# Designing a minibinder against UspE

The target was the universal stress protein UspE from Planctomycetia.

Target sequence: MASLFNHLLVPLDFTPKNAAALRVALDMAKQNNARVTLMHVVETIDYADDEEIAAFYETLKKRARAKLESYAESFHDAKLSVAVKIVMGKTSRGIVSYAMQKDIDLVILSSHKVKLDEAPKGWATLSYQVSILCQCPVLLVK

Starting binder: DDDDDDDVEFTQAKFRMGNLEVYYYIDAEEVDDDGNLYIATEVHGLIIDIKTKKVVRSFTLEFSKDITMDDILDEIKELAEITEEELENQ

Folding the sequences together gives this model.
Amino acid sequence: MASLFNHLLVPLDFTPKNAAALRVALDMAKQNNARVTLMHVVETIDYADDEEIAAFYETLKKRARAKLESYAESFHDAKLSVAVKIVMGKTSRGIVSYAMQKDIDLVILSSHKVKLDEAPKGWATLSYQVSILCQCPVLLVK
Amino acid sequence: DDDDDDDVEFTQAKFRMGNLEVYYYIDAEEVDDDGNLYIATEVHGLIIDIKTKKVVRSFTLEFSKDITMDDILDEIKELAEITEEELENQ
Repeated sequence: MASLFNHLLVPLDFTPKNAAALRVALDMAKQNNARVTLMHVVETIDYADDEEIAAFYETLKKRARAKLESYAESFHDAKLSVAVKIVMGKTSRGIVSYAMQKDIDLVILSSHKVKLDEAPKGWATLSYQVSILCQCPVLLVK
Repeated sequence: DDDDDDDVEFTQAKFRMGNLEVYYYIDAEEVDDDGNLYIATEVHGLIIDIKTKKVVRSFTLEFSKDITMDDILDEIKELAEITEEELENQ
């Protein structure tokens, strides 16, 4: 199924768990000659922008861009088409909306464990939310 | 135990303390193999008064040694408590 996965989306939160997702994405992109988009979502806060909120976002975007470009080097070295994308919004919605709008073939996420007797918290439910809402395949890398 | 490693998802998060809402972003350069220790960590954040909808504190915390997520959260919570006390005394 070489033509099935031609555009991969890799959302990143810049933790060491991202390494496994990045390795899988690199291998799959090599096998399929796929485009890869490395994405980070900067979560917006629930208040109208002012000078301090705007500066906060600019700090976060600057750091995110530097990290995404650093991760992109492995794909450049492999002569693959890679792009970096920073999206503002809510993380799960940002991923799902981007995947739909750009005809993403596969979303590759780092997976996190949720214990059965614990209520999901914030980022702990991200992979579940994306898996349910995305209309393309989602690969959870453990 | 790799199955218990779920805390790195919270590098962007928020919580409420009284009339304050705290937003923070954890920028760590390295986490140990178990995901329990952060190295060379910076935390960027805002504390907002829910009623006035104004930022009452912007902060950057820097940690040059190994630190856990719980310790990071404790420092953020302590700052929020100090901020809450300062507002009550105005």

All structures, and all judgments of whether a change raised, lowered or preserved binding, were computed rather than measured.

## The binder's strands and N-terminal loop

The first variant applied F10Y+Y25I+V31T+E42G to the starting binder, which served as the reference (the best design so far). F10 had no stable contact, Y25 hydrogen-bonded to target H40 and lay against L60, V31 touched target P16, and E42 paired with target R63. The variant was predicted to bind more loosely. Y10 reached target H112, but the H40, P16 and R63 contacts went, as did salt bridges elsewhere to target D46 and K67. The combined losses probably outweighed the gain.

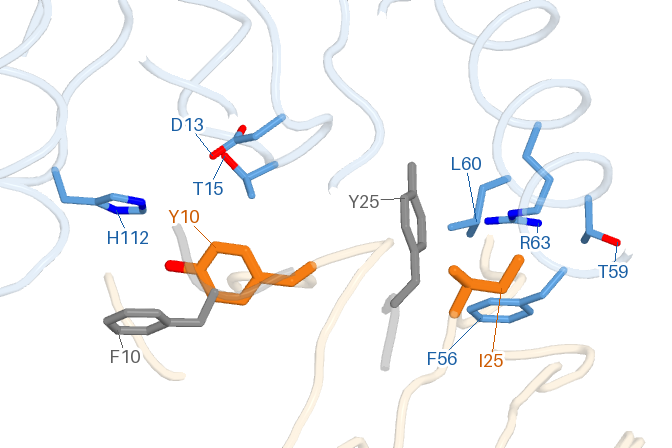
Y25I and F10Y with target F56, L60, R63 and H112; in close-ups, old side chains are gray, new ones orange and target residues blue. Each close-up shows one of several predicted models, with close polar atoms joined by dashes; the discussion ignores those that don't recur across predictions.

D7E+F10L changed two residues without lasting target contacts. Grafting them onto the reference left its modelled grip about the same. E7 stayed free and L10 only grazed target W123, so little had changed at the interface.

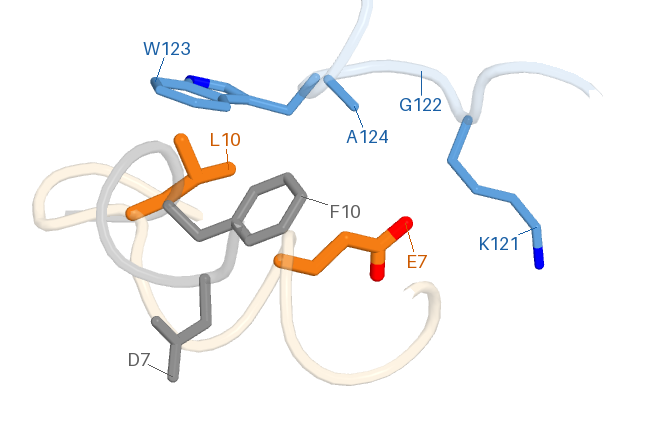
F10L and D7E with target K121, G122, W123 and A124.

In I50S+V55I, I50 had brushed target Y47, while V55, in strand 4, rested on helical target residues E52 and I53. The model suggested that the pair hindered recognition. S50 lost Y47 and I55 kept its partners, while binder K14 and Y23 let go of target D46. The contacts did not show which substitution was responsible.

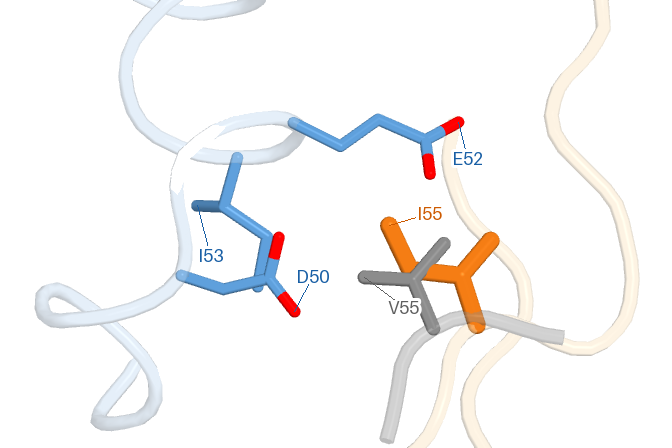
V55I with target D50, E52 and I53.

F10L+E21P altered the idle F10 and strand 2's E21, which hydrogen-bonded to target Y47 near the like-charged D46. Predicted affinity turned out lower. The binder moved, setting L10 against target T15 and P21 against Y47. Proline cannot supply that side-chain hydrogen bond and fits strands poorly, which may have contributed.

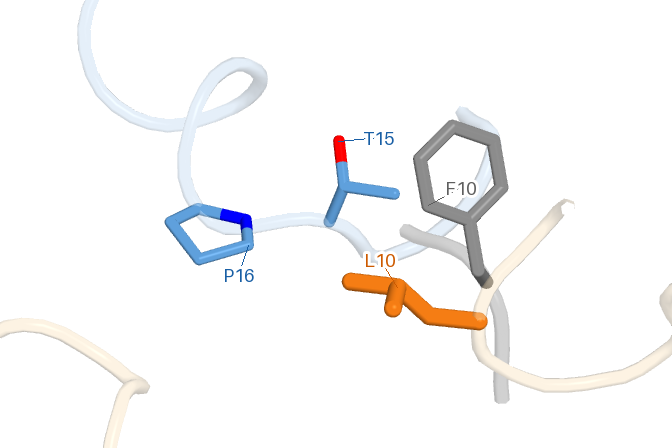
F10L with target T15 and P16, the old binder laid onto the new pose.

E9V+Y25V replaced E9, which skimmed target D13 and H112, and Y25, the partner of target H40 and L60. With these, the complex was expected to be about as stable as before. V9 made no contact and V25 kept only L60. The repositioned binder lost bonds to target V41 and D46 but gained packing against F14, F56 and L60, perhaps in compensation. The tyrosine thus appeared dispensable.

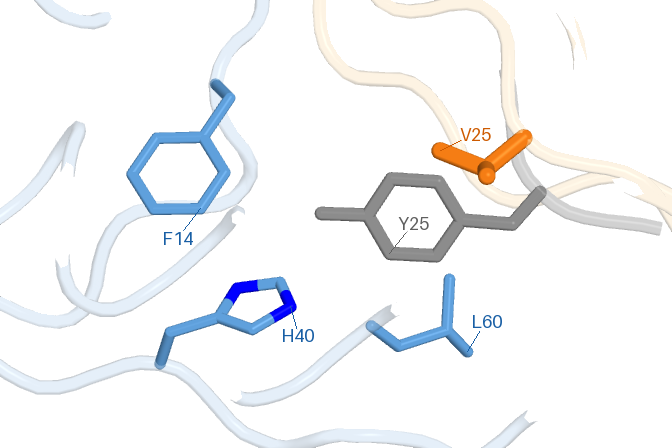
Y25V with target F14, H40 and L60.

F10Y+K14E changed F10 along with K14, which formed a salt bridge from strand 1 to target D46. By the model's account, this likely diminished binding. Y10 bonded to the backbone of target G122, and E14 paired with target K90. Binder E21 and Y23 lost their hold on the target's D46–Y47 loop, plausibly because the reversed charge disfavored that acidic neighborhood.

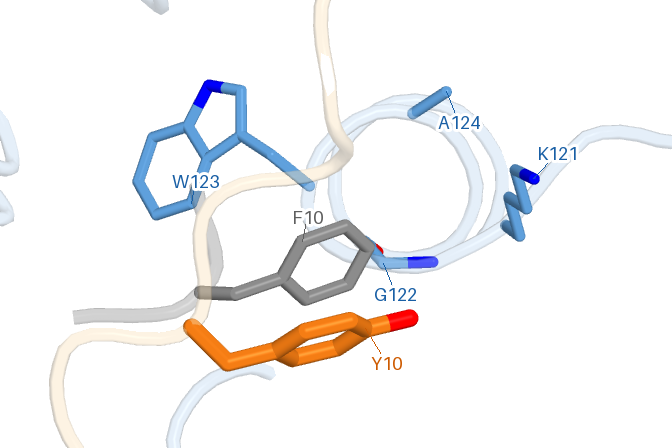
F10Y with target K121, G122, W123 and A124.

In V8T+E21Q, V8 had lain against target H112, and E21 had bonded to target Y47. This variant was predicted to bind less tightly. Neither new residue held a contact, and either loss could have mattered. Removing the like charge near target D46 was evidently not enough to compensate.

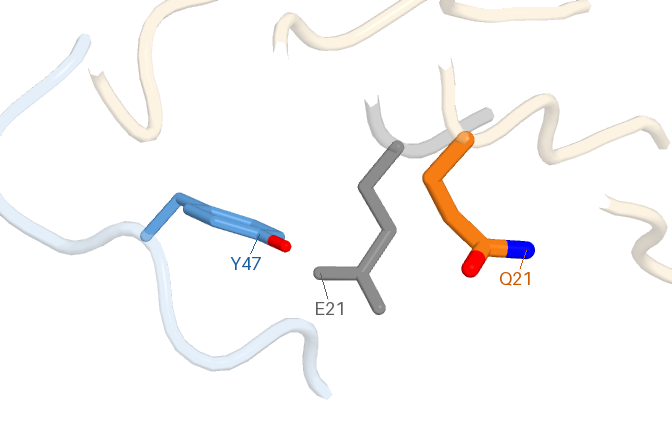
E21Q with target Y47.

D3A+D6H altered the acidic N-terminal loop, where D3 was free and D6 sat near target E118. Adding the pair left the computed grip essentially unchanged. Neither new residue engaged the target, suggesting that the repulsion from E118 had cost little.

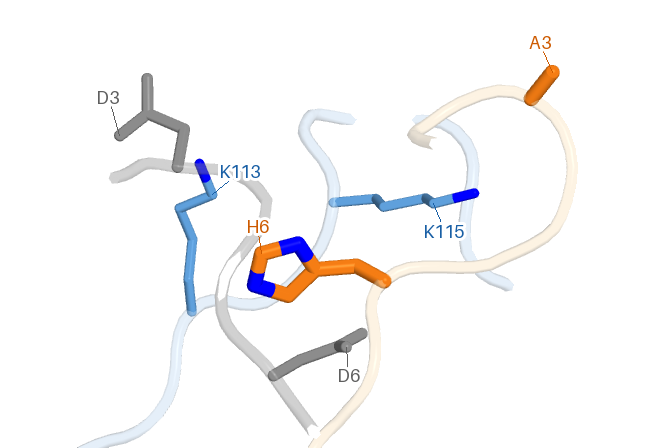
D6H and D3A with target K113 and K115, the old binder laid onto the new pose.

## The target's helical face and neighboring loops

D6L+E9G+F10L+H44D combined three peripheral positions with strand 3's H44, which lay on target F56 and T59. The model suggested no real effect on recognition. The binder shifted, and L6, G9 and L10 found no partners. D44 kept F56 and formed a salt bridge with target R63, which may have offset losing T59.

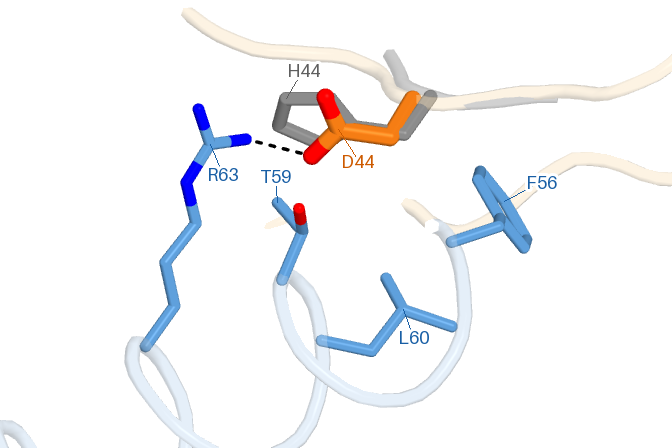
H44D with target F56, T59, L60 and R63.

E9N+K53R changed the lightly engaged E9 and strand 4's K53, which leaned on target Y47. Predicted affinity came out higher, and this variant became the reference. In the adjusted pose, N9 was free, while R53 kept Y47 and hydrogen-bonded to the backbone of target D46. Arginine's reach and hydrogen-bond donors plausibly suited this loop, although neither substitution was tested alone.

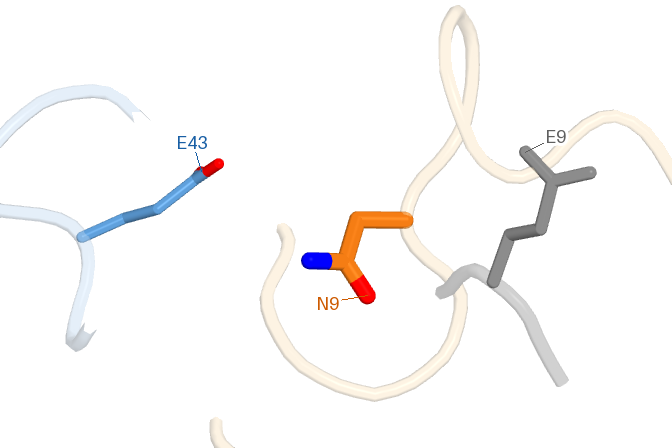
E9N with target E43, the old binder laid onto the new pose.

D4Y+D6I+N9K+D32N changed only loop residues. In the new reference, D4 grazed target H112, D6 touched T125, N9 was free and D32 brushed target P16. The resulting complex was expected to be less stable. Of the new residues, only Y4 found a partner, target K17. The binder moved and lost contacts with target H40, V41 and T59, so the loop changes may have acted by disturbing the strands' fit.

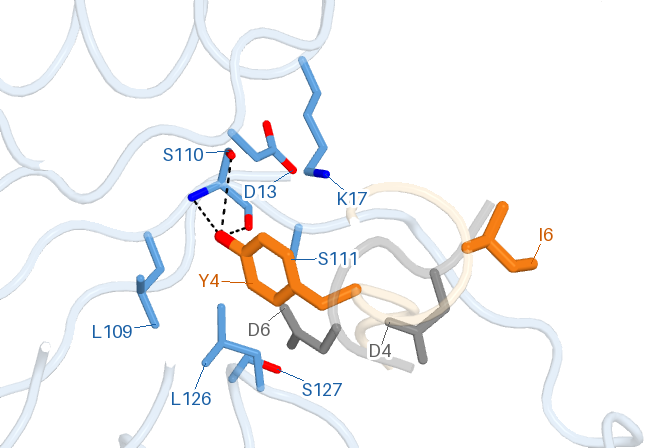
D4Y and D6I with target D13, K17 and L126, the old binder laid onto the new pose.

E21D+D27E swapped acid lengths on strand 2, where E21 bonded to target Y47 and D27 paired with target R63 and K67. According to the model, binding likely fell sharply. D21 still bonded to Y47, but E27 retained only R63. As the binder shifted, A28 also lost its backbone bond to target K67, and Y23 its bond to the backbone of target D46. Side-chain length, as well as charge, seemed to matter here.

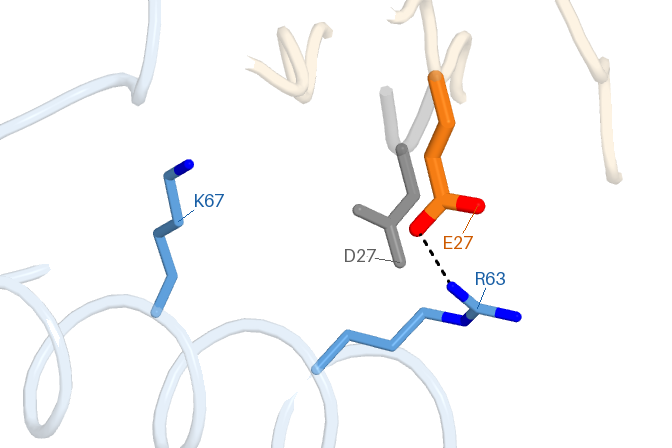
D27E with target R63 and K67.

In D6L+E29G+H44V+D71E, D6 had touched target T125, H44 had covered target F56, T59 and L60, and E29 and D71 had been free. Binding was predicted to be looser. L6 lost its contact, G29 skimmed target P16, E71 stayed free and V44 kept only F56. Unlike the earlier aspartate, valine offered no salt bridge in exchange. That may have contributed, along with the shifted binder's loss of the bond from R53 to target D46.

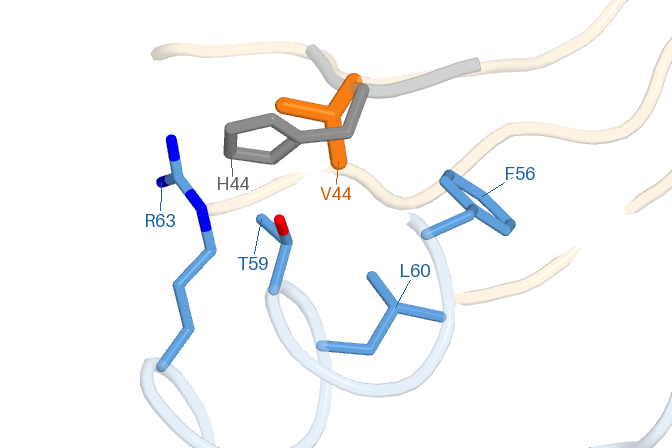
H44V with target F56, T59, L60 and R63.

N9R+T11V+V31S+L46I replaced the free N9, T11 (grazing target D13 and T15), V31 (on target P16) and L46 (on target I53 and F56). Together they greatly loosened the modelled grip. I46 kept its partners and R9's backbone bonded to target K67, but V11 and S31 made no contacts. In the altered pose, binder Q12 lost its backbone partners, target V41 and E43. Releasing that target strand was a plausible cause, though no single substitution could be blamed.

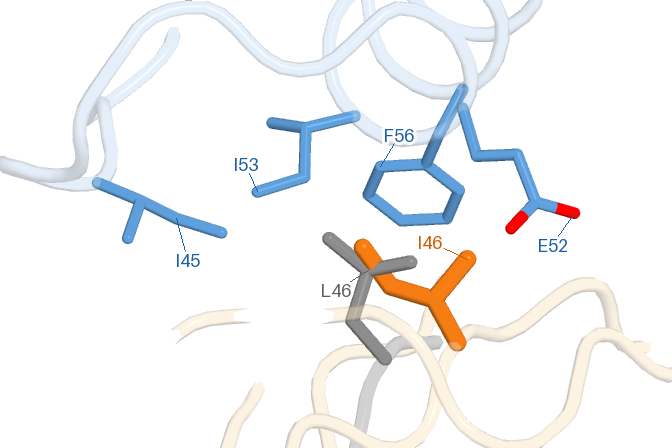
L46I with target I45, E52, I53 and F56.

N9G+F10L+Y25A+E42D changed three residues then lacking stable contacts, plus Y25, still on target H40 and L60. The model suggested enhanced recognition, and this variant became the reference. The binder resettled with L10 nestled among target F14, R63, A64 and K67, and A25 against F56 and L60. G9 brushed target F14 and K67, and D42 remained free. F10L had brought no gain in earlier combinations, even beside G9, so the smaller residue at 25 may have allowed a pose in which leucine fitted.

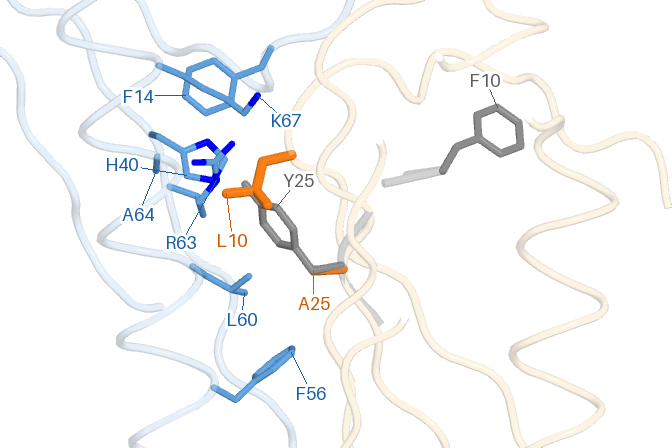
F10L and Y25A with target F14, F56, L60, R63, A64 and K67, the old binder laid onto the new pose.

V8P+D70S changed V8, which skimmed target F14, T15 and P16, and the non-contacting helical residue D70. Predicted affinity was about unchanged. P8 settled against target P16, binder D7 reached target T15 and S70 stayed free. These peripheral gains apparently added little, and the reference was kept.

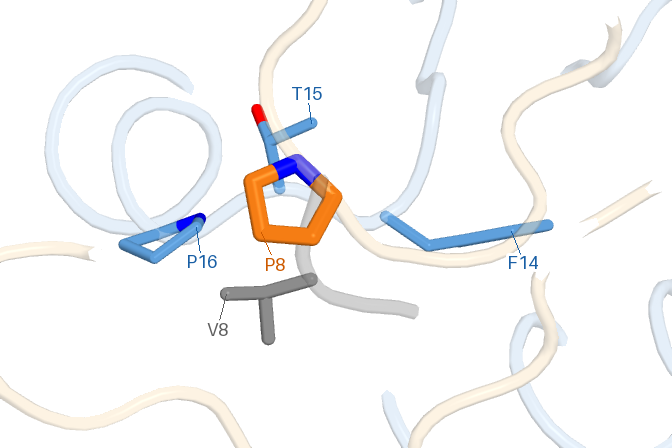
V8P with target F14, T15 and P16.

## The interface as a whole

The best design carried E9G+F10L+Y25A+E42D+K53R relative to the start. It was predicted to bind far better than the starting binder, with a confidently modelled interface.

Final binder: DDDDDDDVGLTQAKFRMGNLEVYYAIDAEEVDDDGNLYIATDVHGLIIDIKTRKVVRSFTLEFSKDITMDDILDEIKELAEITEEELENQ

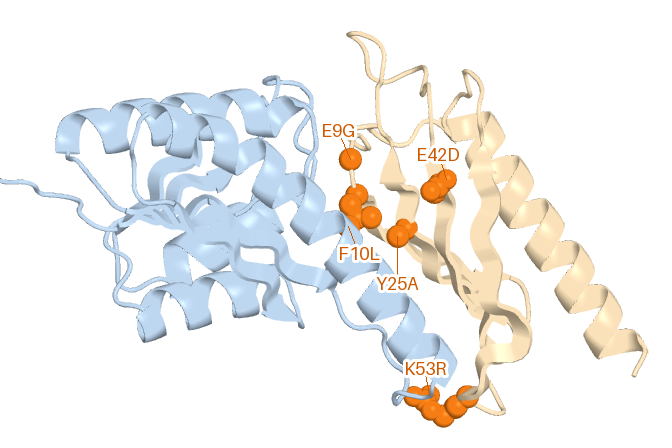
The final complex, with the target pale blue, the binder pale orange and side chains differing from the start as orange spheres.

Because substitutions came in groups, the preferences at single positions remain inferences. On the target's helical face, the predictions favored nonpolar packing: binder L46 and V55 around target I53, and H44 over target F56 and T59. They also favored leucine at binder position 10, between target F14 and the helix, combined with a small residue at 25 facing target F56 and L60.

Around this core, the predictions favored well-placed polar groups. Binder D27 paired with target R63 and K67, supported by E29 and the backbone of A28, while binder Q12 bonded to the backbone of target E43. The target's I45–Y47 loop was best served by positive residues at binder positions 14 and 53, glutamate at 21, tyrosine at 23 and isoleucine at 48.

The predictions argued against reversing the charge at 14, replacing E21, lengthening D27, placing valine at 44 or dislodging Q12. The binder's N-terminal loop tolerated several substitutions but offered little clear gain, and even changes confined to loops could unsettle the strands that carried the interface.